The target was a Gp49 family protein from Coriobacteriia, or possibly one domain of it. Its binding site combined a helical surface, bearing both nonpolar and charged side chains, with an adjoining strand and loop and a patch near the amino terminus.

Target sequence: MRIEKRVSPERVEDIIAEAEEGVWEPFPGVTIVAWRLPNGFTISDQSGCVDPSKYDRAIGLAIARDHLKAKVWQLEGYLLTQRVFDAEGF

The starting design was an 88-residue minibinder: SKYDEIKEKIKELFEQLFDIWDLIGKFRASGDKEYLEEAREKLEEIKEELEEFVKELKKDPEAYDQFEEYIEFLKYLYKQRLEIIESQ

This is the structural model for those sequences.
């Protein structure tokens, strides 16, 4: 069976859909978001405003989640590269 | 309120920028440059929407001051996405 050499968008979507999300607001104007991925690996990111009185939580969550989605893409790209390397005998 | 509509528009603009990551990801996964071209087209649409939104927002200086930090971040993310796409 041939090893797929490209990250599947559907796989990334499945990982994100199965991730557990934690949200923590330790200070005014800051939101921290963590994802525990299905394999147990944890990633996190944050968003905030310099002036906390201008902060909007819904916008902040969207920003932090965008950062995390990009990290999942990067992680899946690394894992695929390692699998191809292993399959080709390096 | 008026600010609720402004907040919703700003959230929508961030979400449109976030969707660019999906297109870049699909390009990287398939090698199909049509995804990259689609990303570029959507970035142009986002730029036009942002320019129009800022023009209208500046008609209310208090509102503009309230959201200026988010506006500057939207501009930053637009530029970042464009640079990533053009580096492909």

All structures and binding changes described here were computational predictions, not experimental observations.

The binder met the target with its first and third helices. Its I10, F14, Y70 and F73 gathered around the target's I59 and I63, while its F18, W21 and R81 surrounded the target's D66. Each variant carried substitutions in the binder and was compared with the working design, the best obtained up to that point.

The variant carrying F14D and Y70V underperformed the starting design in silico. Both original rings had covered the target's I59 and I63, and Y70 had also hydrogen-bonded to the target backbone at D56. The variant could not be placed reliably, so its contacts were unknown. Stripping aromatic cover from a nonpolar patch was a plausible cause, although neither substitution was tested alone.

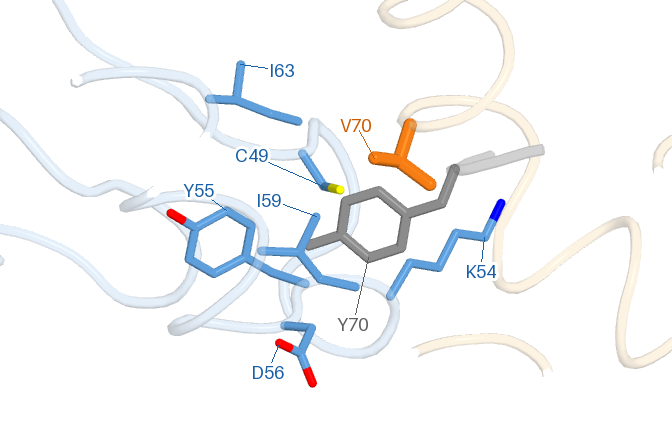
Y70V, with the old side chain in gray, the new one in orange, and target residues including C49, D56, I59 and I63 in blue. Throughout, dashed lines are the polar contacts of just the one model drawn; the text counts only contacts that most of the models share.

Together, K11V and R28A in helix 1 were predicted to be deleterious. The binder's K11 had rested against the target's A58, and its R28 had only grazed the target's R6. No dependable model of the new complex emerged, and these modest contacts did not explain the decline.

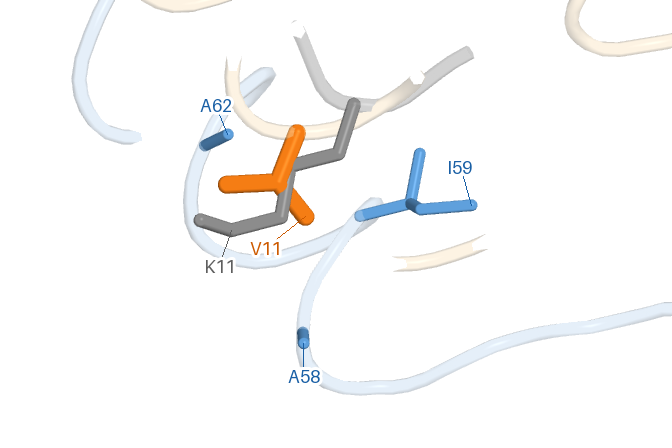
K11V beside target residues A58, I59 and A62.

Pairing K7L with F18K made the design less likely to bind, by the model. K7 had formed a salt bridge with the target's D56, and F18 had lain against the target's D66. A lysine at position 18 might have paired with that aspartate, but the binding geometry was too uncertain to tell. The starting sequence remained the working design.

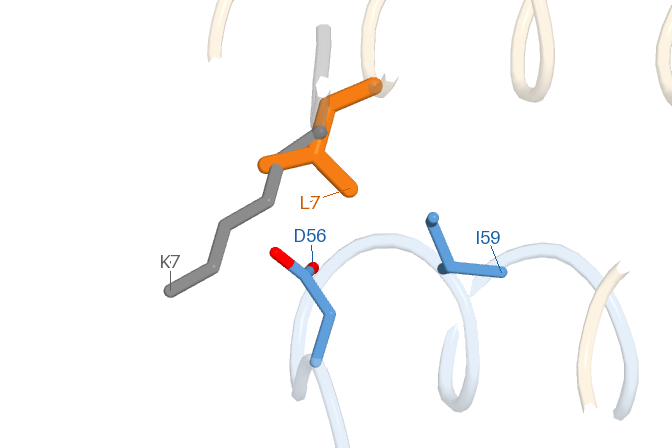
K7L near the target's D56 and I59.

F18T alone was predicted to boost binding greatly. Where phenylalanine had set a nonpolar ring against the target's D66, threonine hydrogen-bonded to it and also touched the target's K69. Farther along helix 1, W21 gained a hydrogen bond to the backbone of target D66, and binder D22 settled against target K69. A small hydroxyl-bearing side chain probably suited the carboxylate while letting its neighbors fit more closely. This variant became the working design.

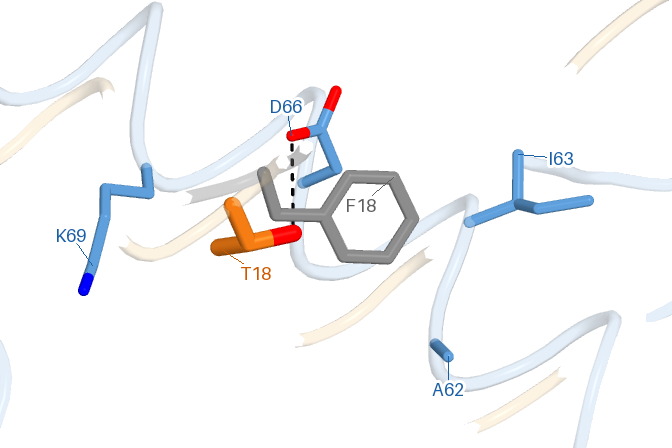
F18T among target residues A62, I63, D66 and K69.

The combination of K26E and L77A outperformed the working design in silico and was carried forward. Position 26 in helix 1 stayed against the target's P9 but lost its salt bridge to target E13, and position 77 in helix 3 gave up a faint contact with target D66. The binder's E69 gained a hydrogen bond to the target backbone at D51. Its D22 reached target P9 but also approached the like-charged E13, and some packing on the target's K69 and V7 disappeared. These mixed changes offered no clear explanation, and neither substitution could be credited separately.

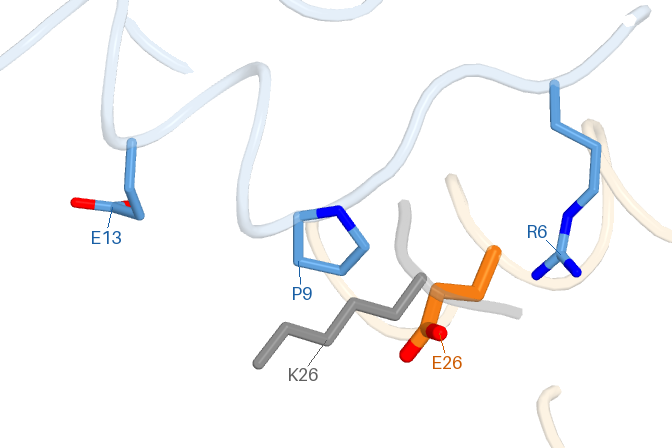
K26E with the target's R6, P9 and E13.

D65A, in helix 3, was predicted to be neutral and was not retained. Alanine lost the salt bridge to the target's K54 but preserved the backbone hydrogen bond to that residue. The charge pair apparently added little, as is common where water competes for charged groups.

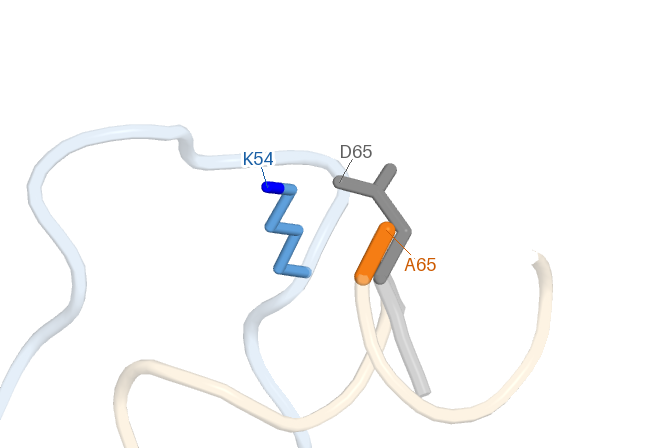
D65A next to target residue K54.

With K11V and F73Q, the design was more likely to bind, by the model. Valine kept the contact with the target's A58 and extended it to I59, which the binder's F67 now touched as well. In helix 3, a phenylalanine that had merely skimmed the target's G48 and I63 gave way to a glutamine that hydrogen-bonded to the G48 backbone. Either the added packing or the new polar bond could have helped. Both substitutions entered the working design, even though K11V had fared poorly when paired with R28A in the starting sequence.

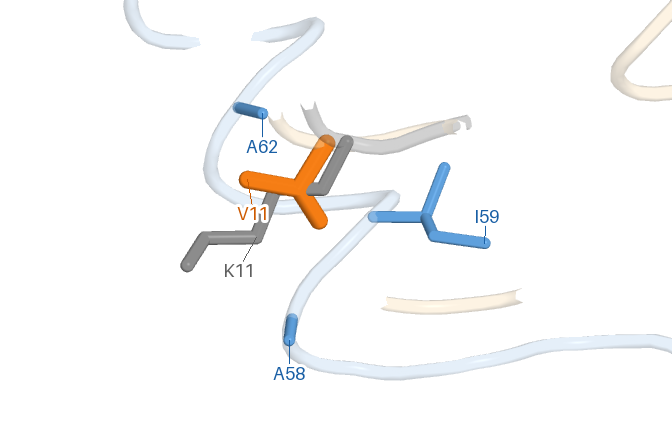
K11V and the target's A58, I59 and A62.

G25N with Q73L was predicted to diminish binding. Asparagine in helix 1 leaned on the target's W73, which glycine had scarcely reached. Leucine, however, could not reproduce the glutamine's hydrogen bond to target G48 and made only a glancing contact with target I63. The loss of that bond was a reasonable explanation, although a cost at position 25 could not be excluded.

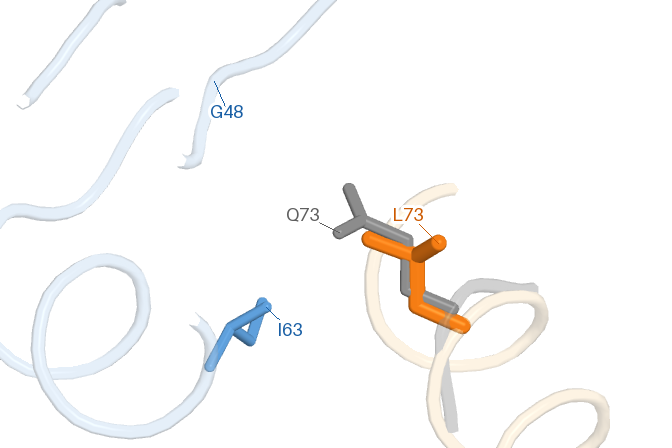
Q73L near target residues G48 and I63.

A variant bearing F14I and E26W performed about as well as the working design in silico and was set aside. Isoleucine held on to the target's I63 while exchanging I59 for A62. The binder's E26, which by now formed a salt bridge with target R6, became a tryptophan lying against target P9 and W73, and the binder's D22 lost its packing on both. Gains and losses may have cancelled.

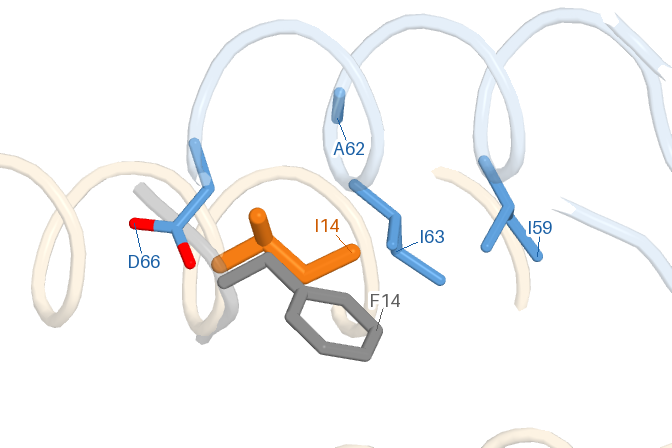
F14I among the target's I59, A62, I63 and D66.

K7G combined with G25L was predicted to be strongly deleterious. Glycine removed the salt bridge to the target's D56 and most of the packing on D56 and I59. Leucine spread across the target's V7, P9, V12 and W73, and the binder's R28 and A29 gained contacts nearby. Meanwhile, binder D22 lost its hydrogen bond to target W73 and its contact with target P9, and binder T18 parted from target K69. The leucine may have displaced its neighbors, or the flexible glycine may have weakened helix 1. New contacts evidently did not guarantee a better design.

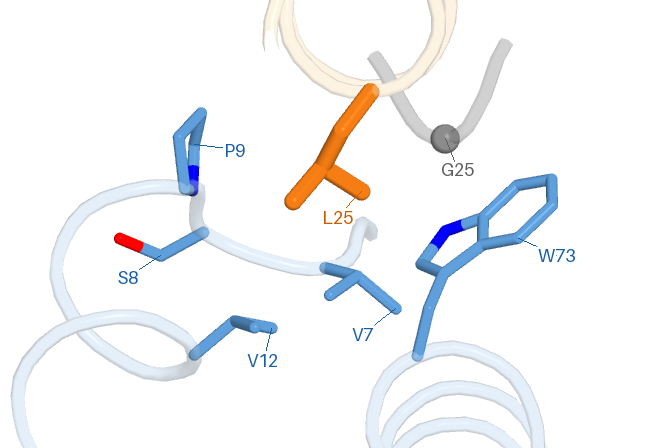
G25L with target residues V7, S8, P9, V12 and W73.

The single substitution R81N left the design far less likely to bind, by the model. Arginine had reached from helix 3 to form a salt bridge with the target's D66, whereas the short, neutral asparagine made no lasting contact with the target. The binder's W21 also lost a hydrogen bond to D66, though it gained packing on target W73. The arginine therefore seemed both to balance the aspartate's charge and to support the bonding around it.

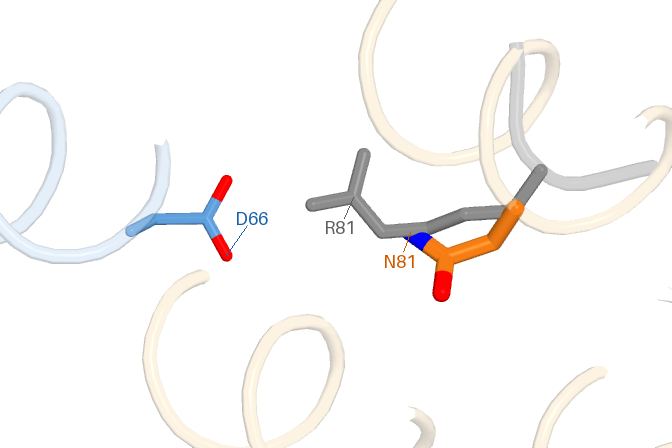
R81N and target residue D66.

S30E was predicted to leave binding essentially unchanged. Serine at this helix 1 position had no persistent partner on the target, and glutamate only brushed the target's R6. Despite the opposite charges, no salt bridge formed, and the working design kept its serine.

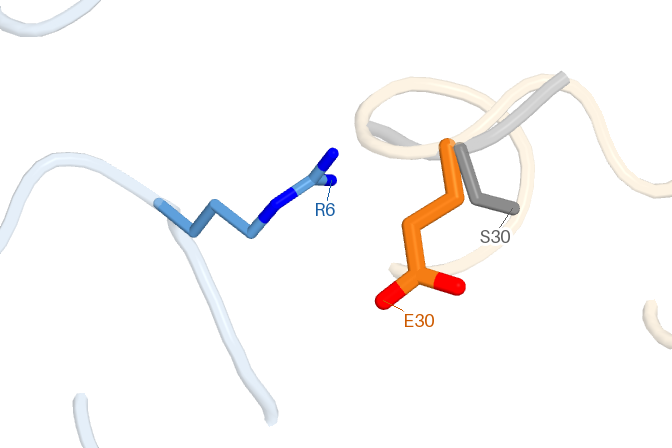
S30E near the target's R6.

K7M neither outperformed nor underperformed in silico. Methionine gave up the salt bridge to the target's D56 but still lay along D56 and I59, and it added A58. Elsewhere, binder Y70 gained packing on target D56, and binder Q66 lost a hydrogen bond to the target's S53 backbone. Packing at position 7 appeared able to stand in for charge, but the lysine stayed.

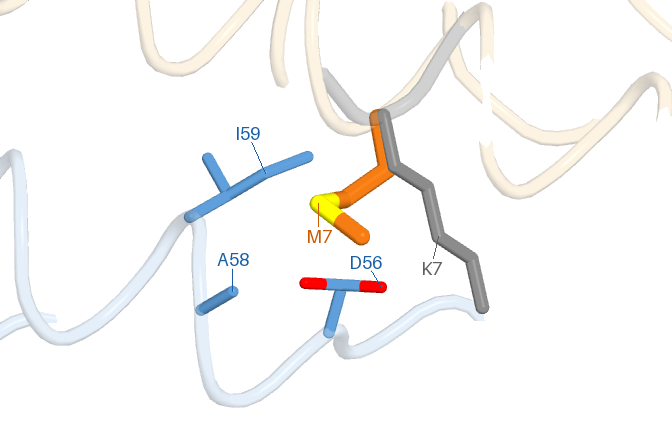
K7M alongside target residues D56, A58 and I59.

The prediction for I10S was neutral, and it was not adopted. Serine touched the target's I59, as isoleucine had. Because several other binder side chains also covered I59, a large hydrophobic residue at this point in helix 1 was probably dispensable.

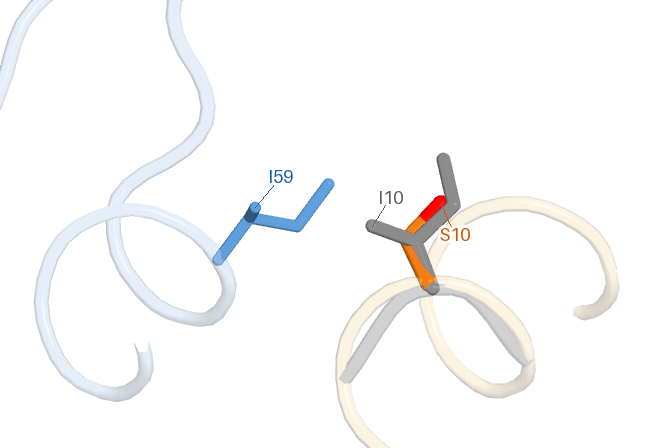
I10S beside the target's I59.

Introducing K7T and Y70W left the design about equally likely to bind, by the model. Threonine replaced the salt bridge to the target's D56 with a hydrogen bond. Tryptophan covered the same target residues as tyrosine, added G48 and D56, and bonded to the target backbone at K54 instead of D56. The binder's Q66 again lost its bond to target S53. Both replacements seemed to preserve the roles of the originals, and neither was kept.

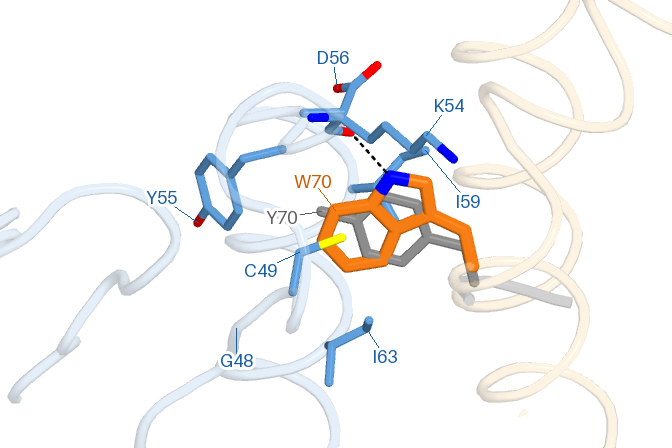
Y70W amid target residues including G48, C49, K54, D56, I59 and I63.

The D22S and D65N variant underperformed in silico. The binder's D22 had formed a salt bridge with target K69, hydrogen-bonded to target W73, and rested on W73 and P9. Serine offered only a hydrogen bond to K69, although it removed the negative charge near target E13. Asparagine at position 65 lost the salt bridge to target K54. Since alanine had shed that same bridge without penalty, D22S was the likelier cause.

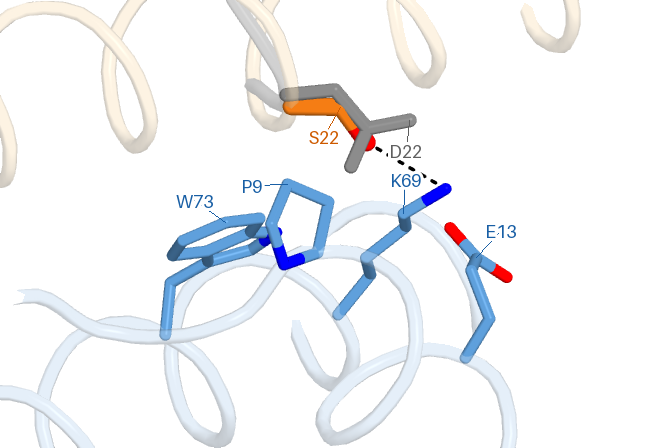
D22S with the target's P9, E13, K69 and W73.

D65Y together with R81H was predicted to diminish binding. Tyrosine kept the backbone hydrogen bond to the target's K54 and lay against it, while the binder's E68 took over the salt bridge. Histidine made a hydrogen bond to target D66 in place of arginine's salt bridge, and binder D22 lost its hold on target P9 and W73. Given the result for R81N, the missing charge pair at position 81 was the more probable cause.

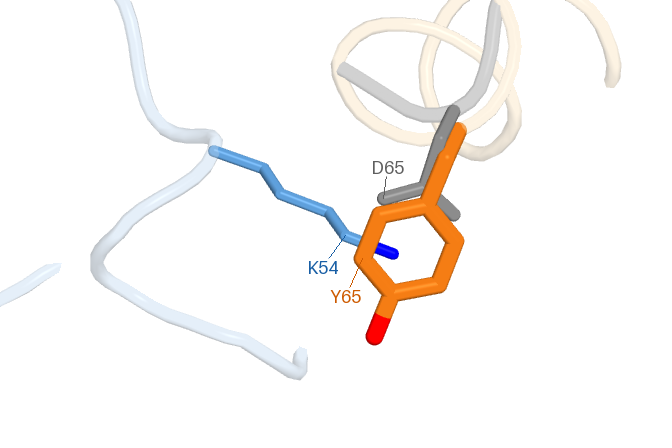
D65Y beside target residue K54.

A29G was predicted to be neutral, so alanine remained. The alanine, in helix 1, had made only marginal contact with the target's R6 and V7, and glycine was similarly peripheral to the target's K5 and R6. There was presumably little interaction to lose.

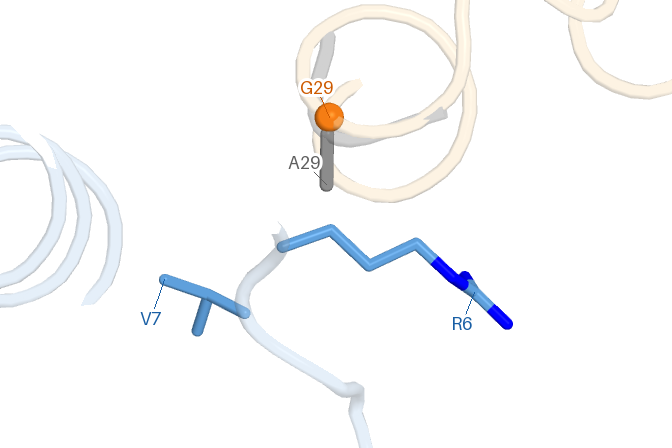
A29G near the target's R6 and V7.

The pair D65E and Q66K roughly matched the working design in silico and did not replace it. Glutamate preserved the backbone hydrogen bond to the target's K54 but not the salt bridge. Lysine lost the glutamine's hydrogen bond to the target's S53 backbone and hardly reached that residue or K54, while the binder's E69 gained contact with K54. This edge of the interface appeared tolerant of side-chain changes.

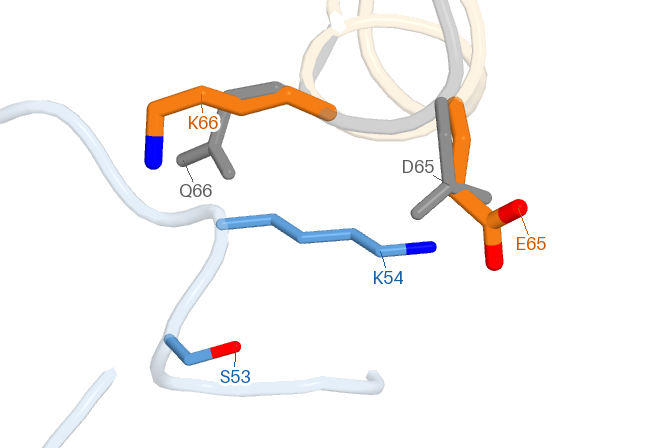
Q66K and D65E with target residues S53 and K54.

The best design overall carried K11V, F18T, K26E, F73Q and L77A. It far outperformed the starting design in silico, and its interface was modelled with confidence.

Final sequence: SKYDEIKEKIVELFEQLTDIWDLIGEFRASGDKEYLEEAREKLEEIKEELEEFVKELKKDPEAYDQFEEYIEQLKYAYKQRLEIIESQ

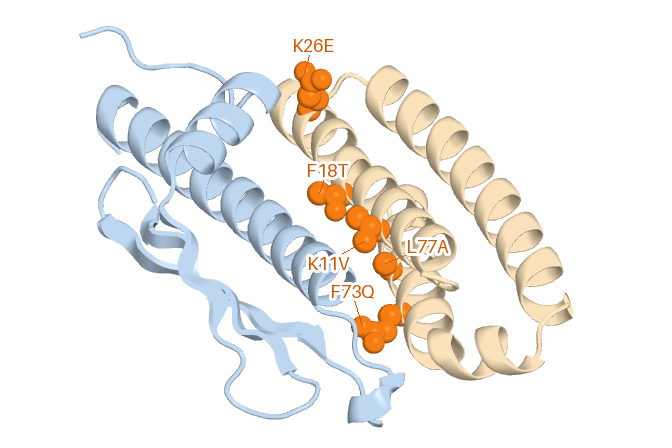
The whole final complex, with the target in pale blue, the binder in pale orange, and side chains that differ from the start as orange spheres.

Above all, the predictions favored a binder that met the target's D66 with complementary polar groups: a small hydrogen-bonding threonine at position 18 and a long, positively charged arginine at 81, accompanied by hydrogen bonds from W21. Positions 18 and 81 had the clearest evidence, since single substitutions there produced large changes. Paired substitutions suggested, less firmly, a preference for aspartate at binder position 22, facing the target's K69 and W73, and for glutamine at 73, facing the target's G48 backbone.

Over the target's I59 and I63, the favored designs placed a substantial nonpolar side chain at binder position 14 and an aromatic hydrogen-bond donor at 70, with V11 and F67 alongside. Binder positions 7, 10, 29, 30, 65 and 66 each accepted at least one replacement with little predicted effect. The predictions argued against phenylalanine at 18 and against giving up the salt bridge at 81. With the caution due to paired changes, they also disfavored stripping the cover from the nonpolar patch, placing lysine at 18 or glycine at 7, and enlarging the binder's G25, even when the larger side chain touched more of the target.